Student: The target is a formylmethanofuran dehydrogenase subunit E domain-containing protein from Thermodesulfobacteriota, and the binder is a nanobody.

The target sequence is: MRSDASPELFDLLARLHGHRCPMSILGARLGLAAVEALAPLPDRKRRGRYLHRTCALDGVQVTTGCTLGNGNLEVVPRGRHRLELGLEGEPLRVAAELTEEALARGRAWLEAGRDEAILRALERCDPDEILRVERIG

The starting nanobody is: QVQLQESGGGLVQPGGSLRLSCAASGSVSSIYAAGWYRQAPGKQREPVAISIGNVFEQYAEPVKGRFTISRDNAQNKVYLQMNSLKPEDTAVYYCWLRVRGSLEYSWGQGTQVTVSS

In silico complex, binder last:
């Protein structure tokens, strides 16, 4: 297994998204966390629901394989930075949601003149600093 | 580089209990995510239990209420307590984990559990 997918993943994300920004990076972090929590059947296709229409969608799509194009990602705008994930054909089982700290770091990036060090920190920081994972139901 | 070694497997009668242990060594920082998979002869590997961030736990349906994942972060160990064992629990059990600050998973070699009368 590849030991560090961070540089390739976030470079791919930046090319797909058109630039590097906190919300697209945080979307990828949500996807990685939710996929990890769902890992009971890693060979199965996944389906997902994201509760906000933001730049995070590109990060979610790249990490989960759930896309609007393949029909496995649904966007349900509720103003929540929350990804709900399950196996295709089954109920959604896990969720990952951004913390207020994650959002604050995004604002700090803009206030700091788009400081790239903040972006690198979001790519690498402990998940507990930026998101929470829970079971659905 | 983290190496994992499982222990605690063996032969047990139906209704019995076993406690599997997974010891991590090498460049082990704090454990973030850990879990157990199992593989019975002729079947695909399937998840059994997962623990993330010390607050999230999830179990495969066939083992809910009978198996408990736990860990000792100070000693870098992960456990699977298996109670009320059934013949269908017979499998090789593999532990895995990921340390904080890494996207790399480490896997054990597996330990055999056989439930038979």
């Amino acid at each position: 297994m590849r030991s560090d997918a961070s540089p390739e993943l976030f470079d791919l994300l930046a090319r797909l998204h058109g630039h590097r920004c906190p919300m697209s990076i945080l979307g990828a972090r949500l996807g990685l966390a939710a996929v990890e929590a769902l890992a009971p059947l890693p060979d199965r296709k996944r389906r997902g629901r994201y509760l906000h229409r933001t730049c995070a969608l590109d990060g979610v799509q790249v990490t989960t394989g759930c896309t609007l194009g393949n029909g496995n990602l649904e966007v349900v705008p509720r103003g929540r930075h929350r990804l709900e994930l399950g196996l295709e054909g089954e109920p959604l089982r896990v969720a990952a949601e951004l913390t207020e700290e994650a959002l604050a770091r995004g604002r700090a990036w803009l206030e700091a003149g788009r400081d790239e060090a903040i972006l690198r920190a979001l790519e690498r920081c402990d998940p507990d600093e930026i998101l929470r994972v829970e079971r659905i139901g | 580089q983290v190496q994992l070694q499982e222990s605690g497997g063996g032969l047990v009668q139906p209704g019995g209990s076993l406690r599997l242990s997974c010891a991590a060594s090498g460049s082990v920082s704090s454990i973030y995510a850990a879990g157990w998979y199992r593989q019975a002869p002729g079947k695909q590997r399937e998840p059994v239990a997962i623990s993330i961030g010390n607050v999230f736990e999830q179990y495969a349906e066939p083992v809910k209420g009978r198996f408990t994942i736990s860990r000792d972060n100070a000693q870098n160990k992960v456990y699977l307590q298996m109670n009320s064992l059934k013949p269908e629990d017979t499998a090789v059990y593999y532990c895995w984990l990921r340390v904080r600050g890494s996207l790399e998973y480490s896997w054990g070699q597996g330990t055999q559990v056989t439930v038979s009368s």

What does the site look like?

Tutor: It includes the target helix carrying E36 and A37, the stretch around D126, and a strand carrying V133. Numbering is sequential along each chain, with no antibody scheme. All structures and effects on binding here are computed, not measured. Each variant is compared with its parent, the best design so far.

Student: How does Y105->E bind compared with the starting design?

Tutor: Far more weakly, by prediction. Y105, in the binder's CDR3, lies against target M1 and E36 and hydrogen-bonds to E36. The variant has no reliable pose, but glutamate plausibly repels E36 while giving up the ring's packing.

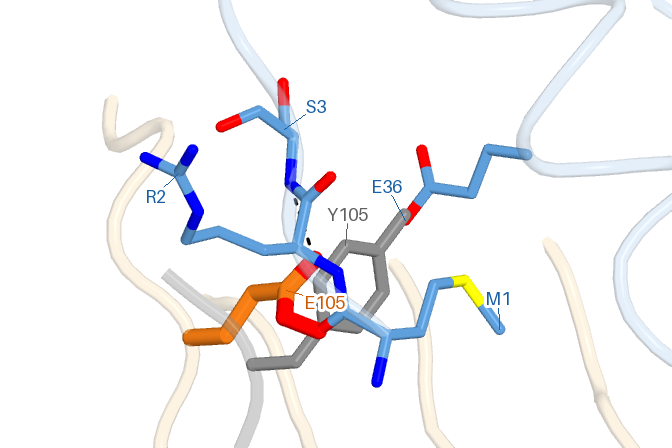
Y105->E near target M1, S3 and E36, with the old side chain gray, the new one orange and target residues blue. Throughout, dashed lines are the polar contacts of just the one model drawn; the text follows the consensus of the predictions, so the two can differ.

Student: Does R100->N bind more tightly or more loosely?

Tutor: More tightly in the model, so it becomes the parent. CDR3's R100 forms salt bridges with target D126 and D128, whereas asparagine rests on target R124 and hydrogen-bonds to its backbone. The pose shifts, and binder Y32 gains contacts with target R124, C125 and D126, which may outweigh the lost bridges.

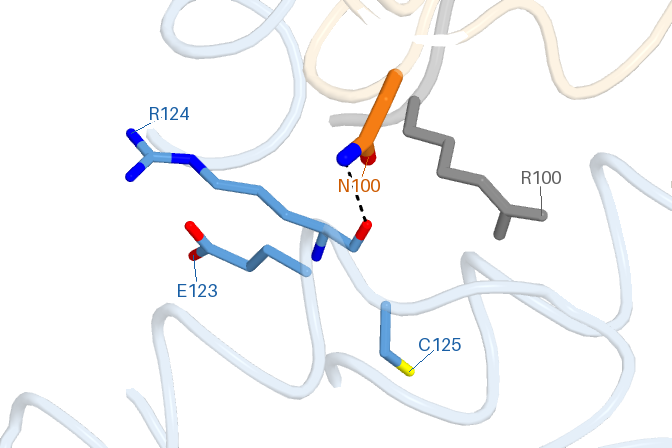
R100->N near target E123, R124 and C125, with the old binder overlaid on the new pose.

Student: Would I regret ordering A33->M/N100->Y/G101->L?

Tutor: Probably; predicted binding is far worse. In the parent, binder A33 touches target E36, N100 bonds to target R124, and G101 grazes target S6 and P7. The variant cannot be placed reliably. Larger side chains may crowd the interface, but no single substitution can be blamed.

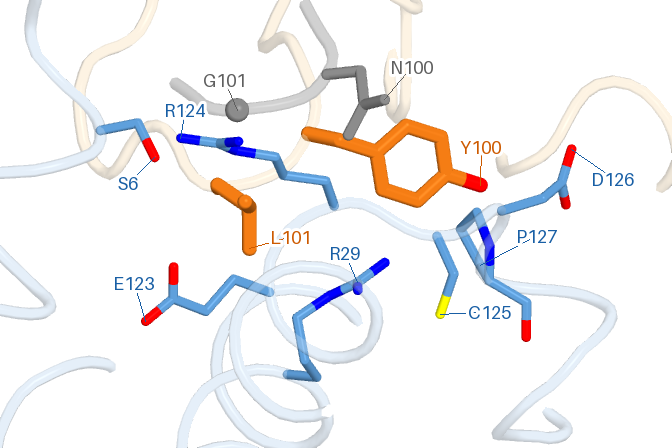
N100->Y/G101->L overlaid on the parent's pose, near target S6, R124 and D126.

Student: Describe how R98->Q compares with the parent.

Tutor: It is expected to bind far more weakly. CDR3's R98 leans on target L32 and forms a salt bridge with E36. Glutamine yields no trustworthy pose, possibly because a shorter, neutral side chain cannot replace that charge pair.

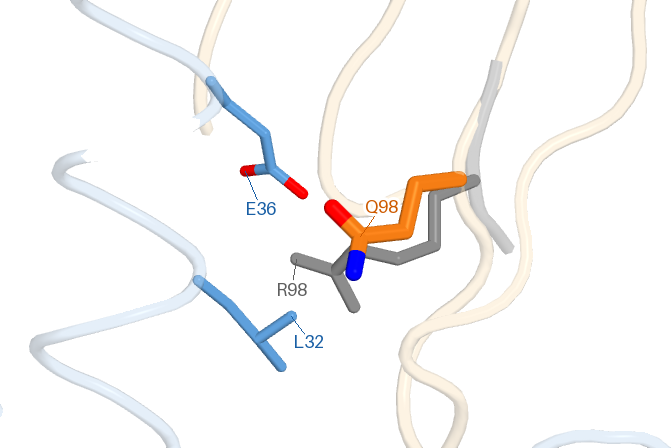
R98->Q overlaid on the parent's pose, near target L32 and E36.

Student: Is Y32->Q tighter or looser?

Tutor: Tighter, as modelled, and it carries forward. CDR1's Y32 covers target R124 through P127, hydrogen-bonding to the backbone of R124 and D126. Glutamine bonds to the backbone of R124 and C125, so its flexible amide may fit this stretch better. An unfavorable approach between binder E104 and target E8 also disappears.

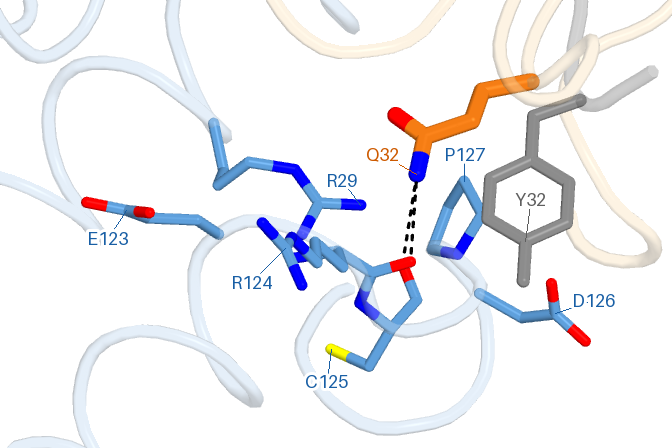
Y32->Q beside target R124, C125, D126 and P127.

Student: Is N100->R something I'd regret?

Tutor: No, predicted binding improves, making this the parent. By now N100 only rests against target R124. Arginine keeps that contact, bonds to the R124 backbone and forms a salt bridge with target D126, although binder Q58 loses its hydrogen bond to target R135. The preference here has reversed, which suggests it depends on the pose and on binder Q32.

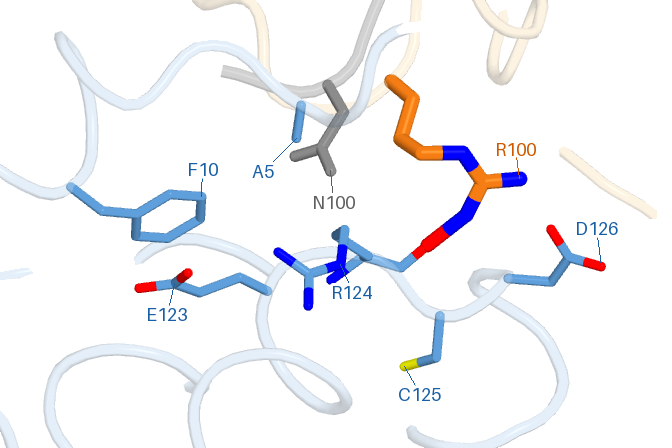
N100->R beside target R124, C125 and D126.

Student: How does G101->L alone compare?

Tutor: It is predicted to bind more weakly. Glycine skims target L9 and F10, while leucine settles against target R124, and binder N54 gains a hydrogen bond to target D128. Those contacts don't explain the decline; perhaps CDR3 needs glycine's backbone freedom.

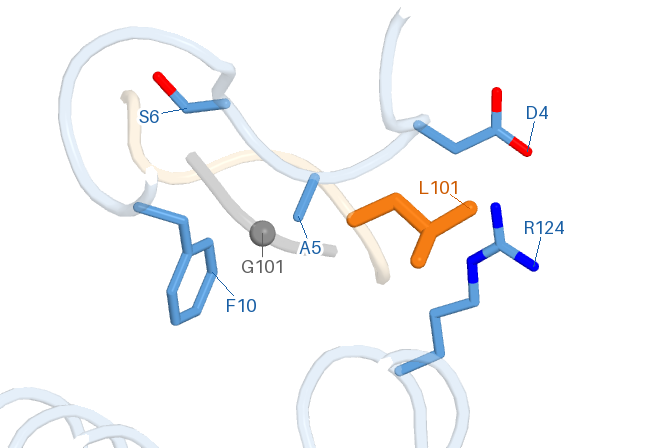
G101->L near target S6, F10 and R124.

Student: Does I50->V/S102->D/L103->A tighten or loosen binding?

Tutor: It tightens predicted binding, and all three substitutions stay. In CDR2, I50 contacts target A37 and A39, while valine only brushes E36 and A37. In CDR3, position 102 trades a faint contact with target L32 for one with A5. Position 103 keeps target L9 and exchanges T63 for L32, a nonpolar neighbor that may suit alanine. Binder N54 gains hydrogen bonds to target D128, while binder V55 leaves target P127 and V133. The credit cannot be assigned to any one substitution.

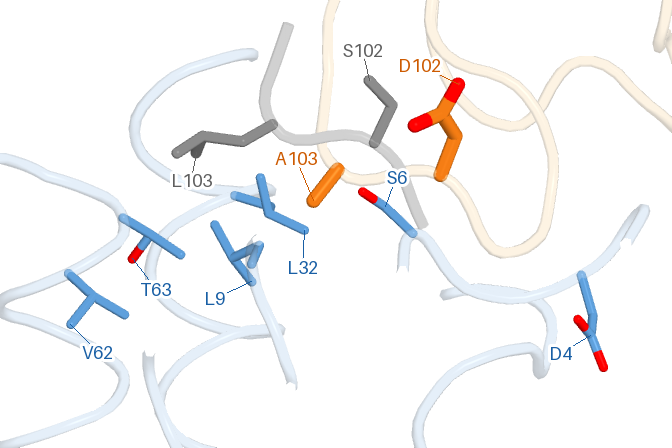
S102->D/L103->A near target S6, L9, L32 and T63.

Student: Would ordering W96->V/R98->Y/R100->E bring regrets?

Tutor: Probably; computed binding is far worse, with no dependable pose. The parent's W96 lies against target E36 and P40, while R98 and R100 pair with target E36 and D126. Removing the large ring and both positive charges, while adding an acid near D126, could all contribute.

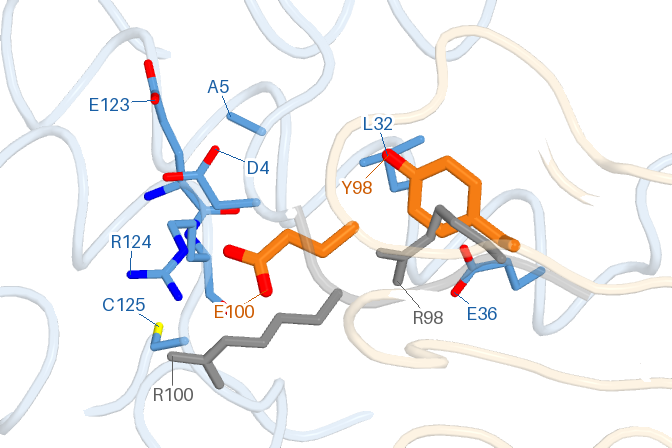
R98->Y/R100->E overlaid on the parent's pose, near target L32, E36 and R124.

Student: Describe the binding of S29->G/A33->R/Y105->D.

Tutor: It is modelled as far weaker than the parent's. Binder S29 has no steady target contact, but binder A33 and Y105 both meet target E36, and Y105 also covers P40. No convincing pose emerges. Arginine may crowd E36 and aspartate may repel it, though their effects aren't separated here.

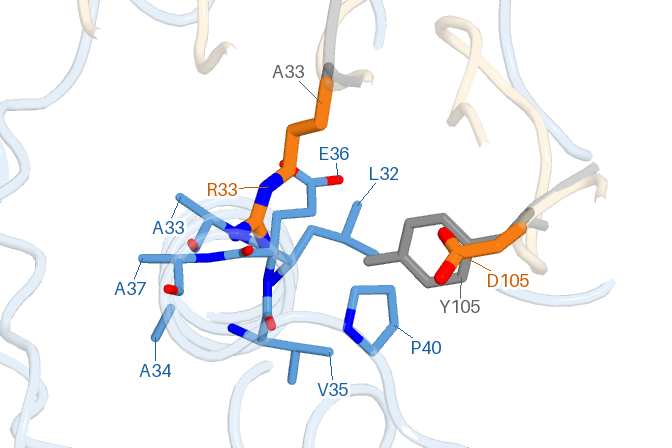
A33->R/Y105->D overlaid on the parent's pose, near target E36, A37 and P40.

Student: Is V50->I/N54->R/V55->A tighter or looser than the parent?

Tutor: Far looser, by prediction. Isoleucine regains packing against target A37 and A39. R54 keeps a backbone hydrogen bond to target D128 but loses asparagine's side-chain bond, and A55 replaces valine's packing on D128 with a backbone bond. Binder I52 also leaves target A33, and R100 loses its bond to the target R124 backbone. These losses may outweigh the gains, but which substitution is responsible is unclear.

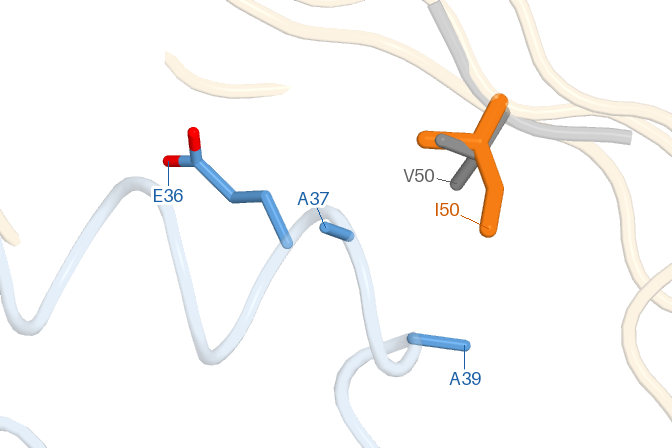
V50->I beside target E36, A37 and A39.

Student: Would I regret Y105->R?

Tutor: Probably; expected binding falls sharply. Tyrosine hydrogen-bonds to target E36 and covers E36 and P40, whereas arginine hardly reaches E36. Binder A33 and W96 also lose their respective contacts with target E36 and P40. Opposite charge apparently cannot replace the ring's fit.

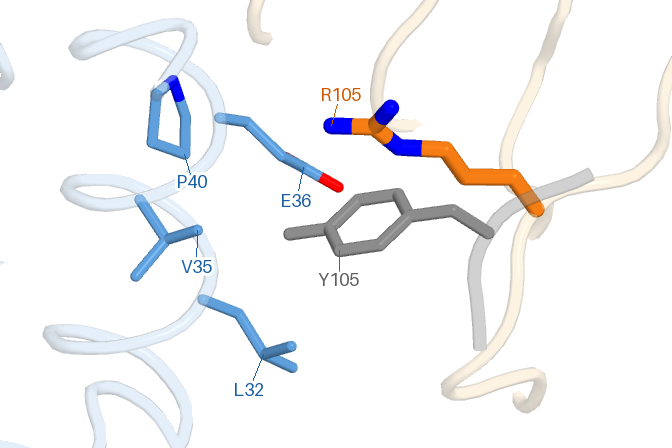
Y105->R near target V35, E36 and P40.

Student: How does R98->H compare?

Tutor: Its predicted binding is far weaker. Histidine still touches target L32 and avoids arginine's like-charge approach to target R29, but the E36 salt bridge becomes a hydrogen bond. Binder Q58 gains a bond to the target A37 backbone, while I52 leaves target A33 and N54 loses a bond to target D128. Together with the glutamine result, this suggests that arginine's charge and reach matter.

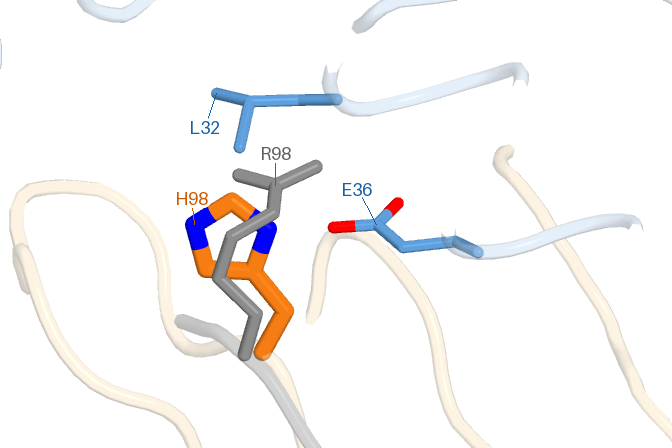
R98->H beside target L32 and E36.

Student: Does D102->E bind more tightly or more loosely?

Tutor: Neither; it is predicted to bind about as well, so D102 stays. Aspartate grazes target A5, and the longer glutamate rests on S6, apparently adding little.

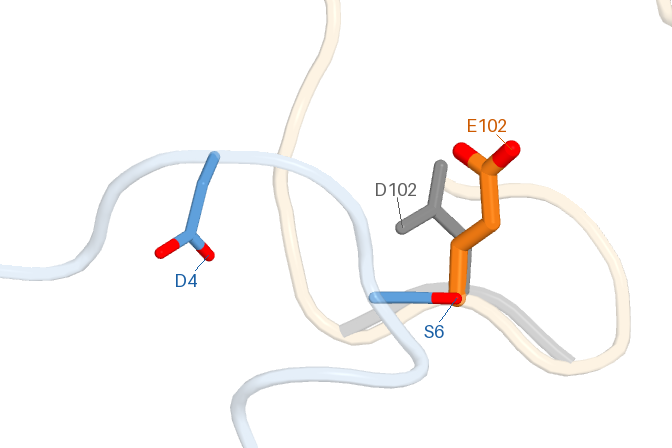
D102->E near target D4 and S6.

Student: Is Y105->D alone an order I'd regret?

Tutor: Probably; modelled binding is far worse. Tyrosine's hydrogen bond to target E36 and packing on E36 and P40 give way to an uncertain pose. As with glutamate, losing the ring and placing an acid beside E36 are the likely causes.

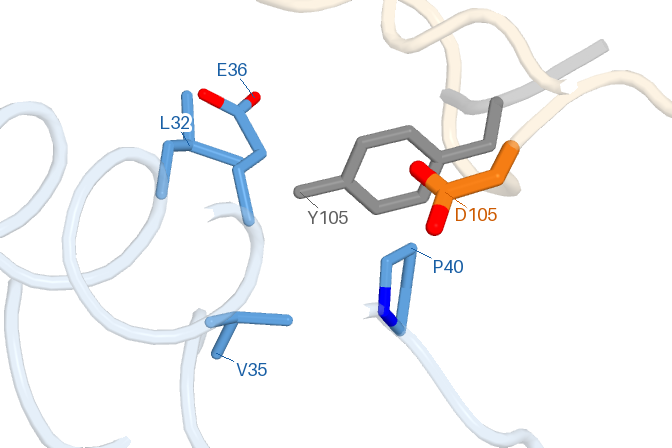
Y105->D overlaid on the parent's pose, near target V35, E36 and P40.

Student: Which design is best overall?

Tutor: The one carrying Y32->Q/I50->V/S102->D/L103->A, with R100 restored. It is predicted to bind far better than the start, through a confidently modelled interface.

Its sequence is: QVQLQESGGGLVQPGGSLRLSCAASGSVSSIQAAGWYRQAPGKQREPVAVSIGNVFEQYAEPVKGRFTISRDNAQNKVYLQMNSLKPEDTAVYYCWLRVRGDAEYSWGQGTQVTVSS

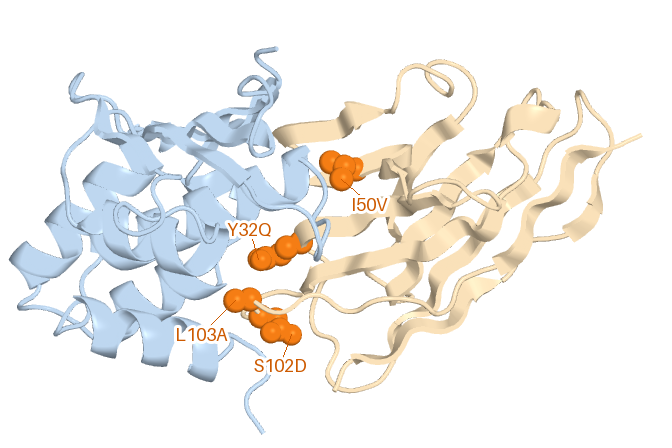
The final complex, with the target pale blue, the binder pale orange and side chains that differ from the start as orange spheres.

Student: What does this target want from a binder?

Tutor: The predictions favor surrounding target E36 with binder R98 for a salt bridge and Y105 for aromatic packing and a hydrogen bond. The binder's small A33 and aromatic W96 also meet E36, though they change only in combinations.

Along target R124 to D128, they favor polar partners: Q32 for backbone hydrogen bonds and, alongside it, R100 to pair with D126. Evidence for N54 bonding to D128, and for the smaller V50 and A103, comes only from grouped substitutions. Binder I52 and F56 supply nonpolar packing around target A37 but remain untested. Binder position 101 prefers glycine to leucine, and 102 accepts either acid.

The predictions argue against charged replacements for Y105, against glutamine or histidine at 98 and, less certainly, against bulk at binder position 33.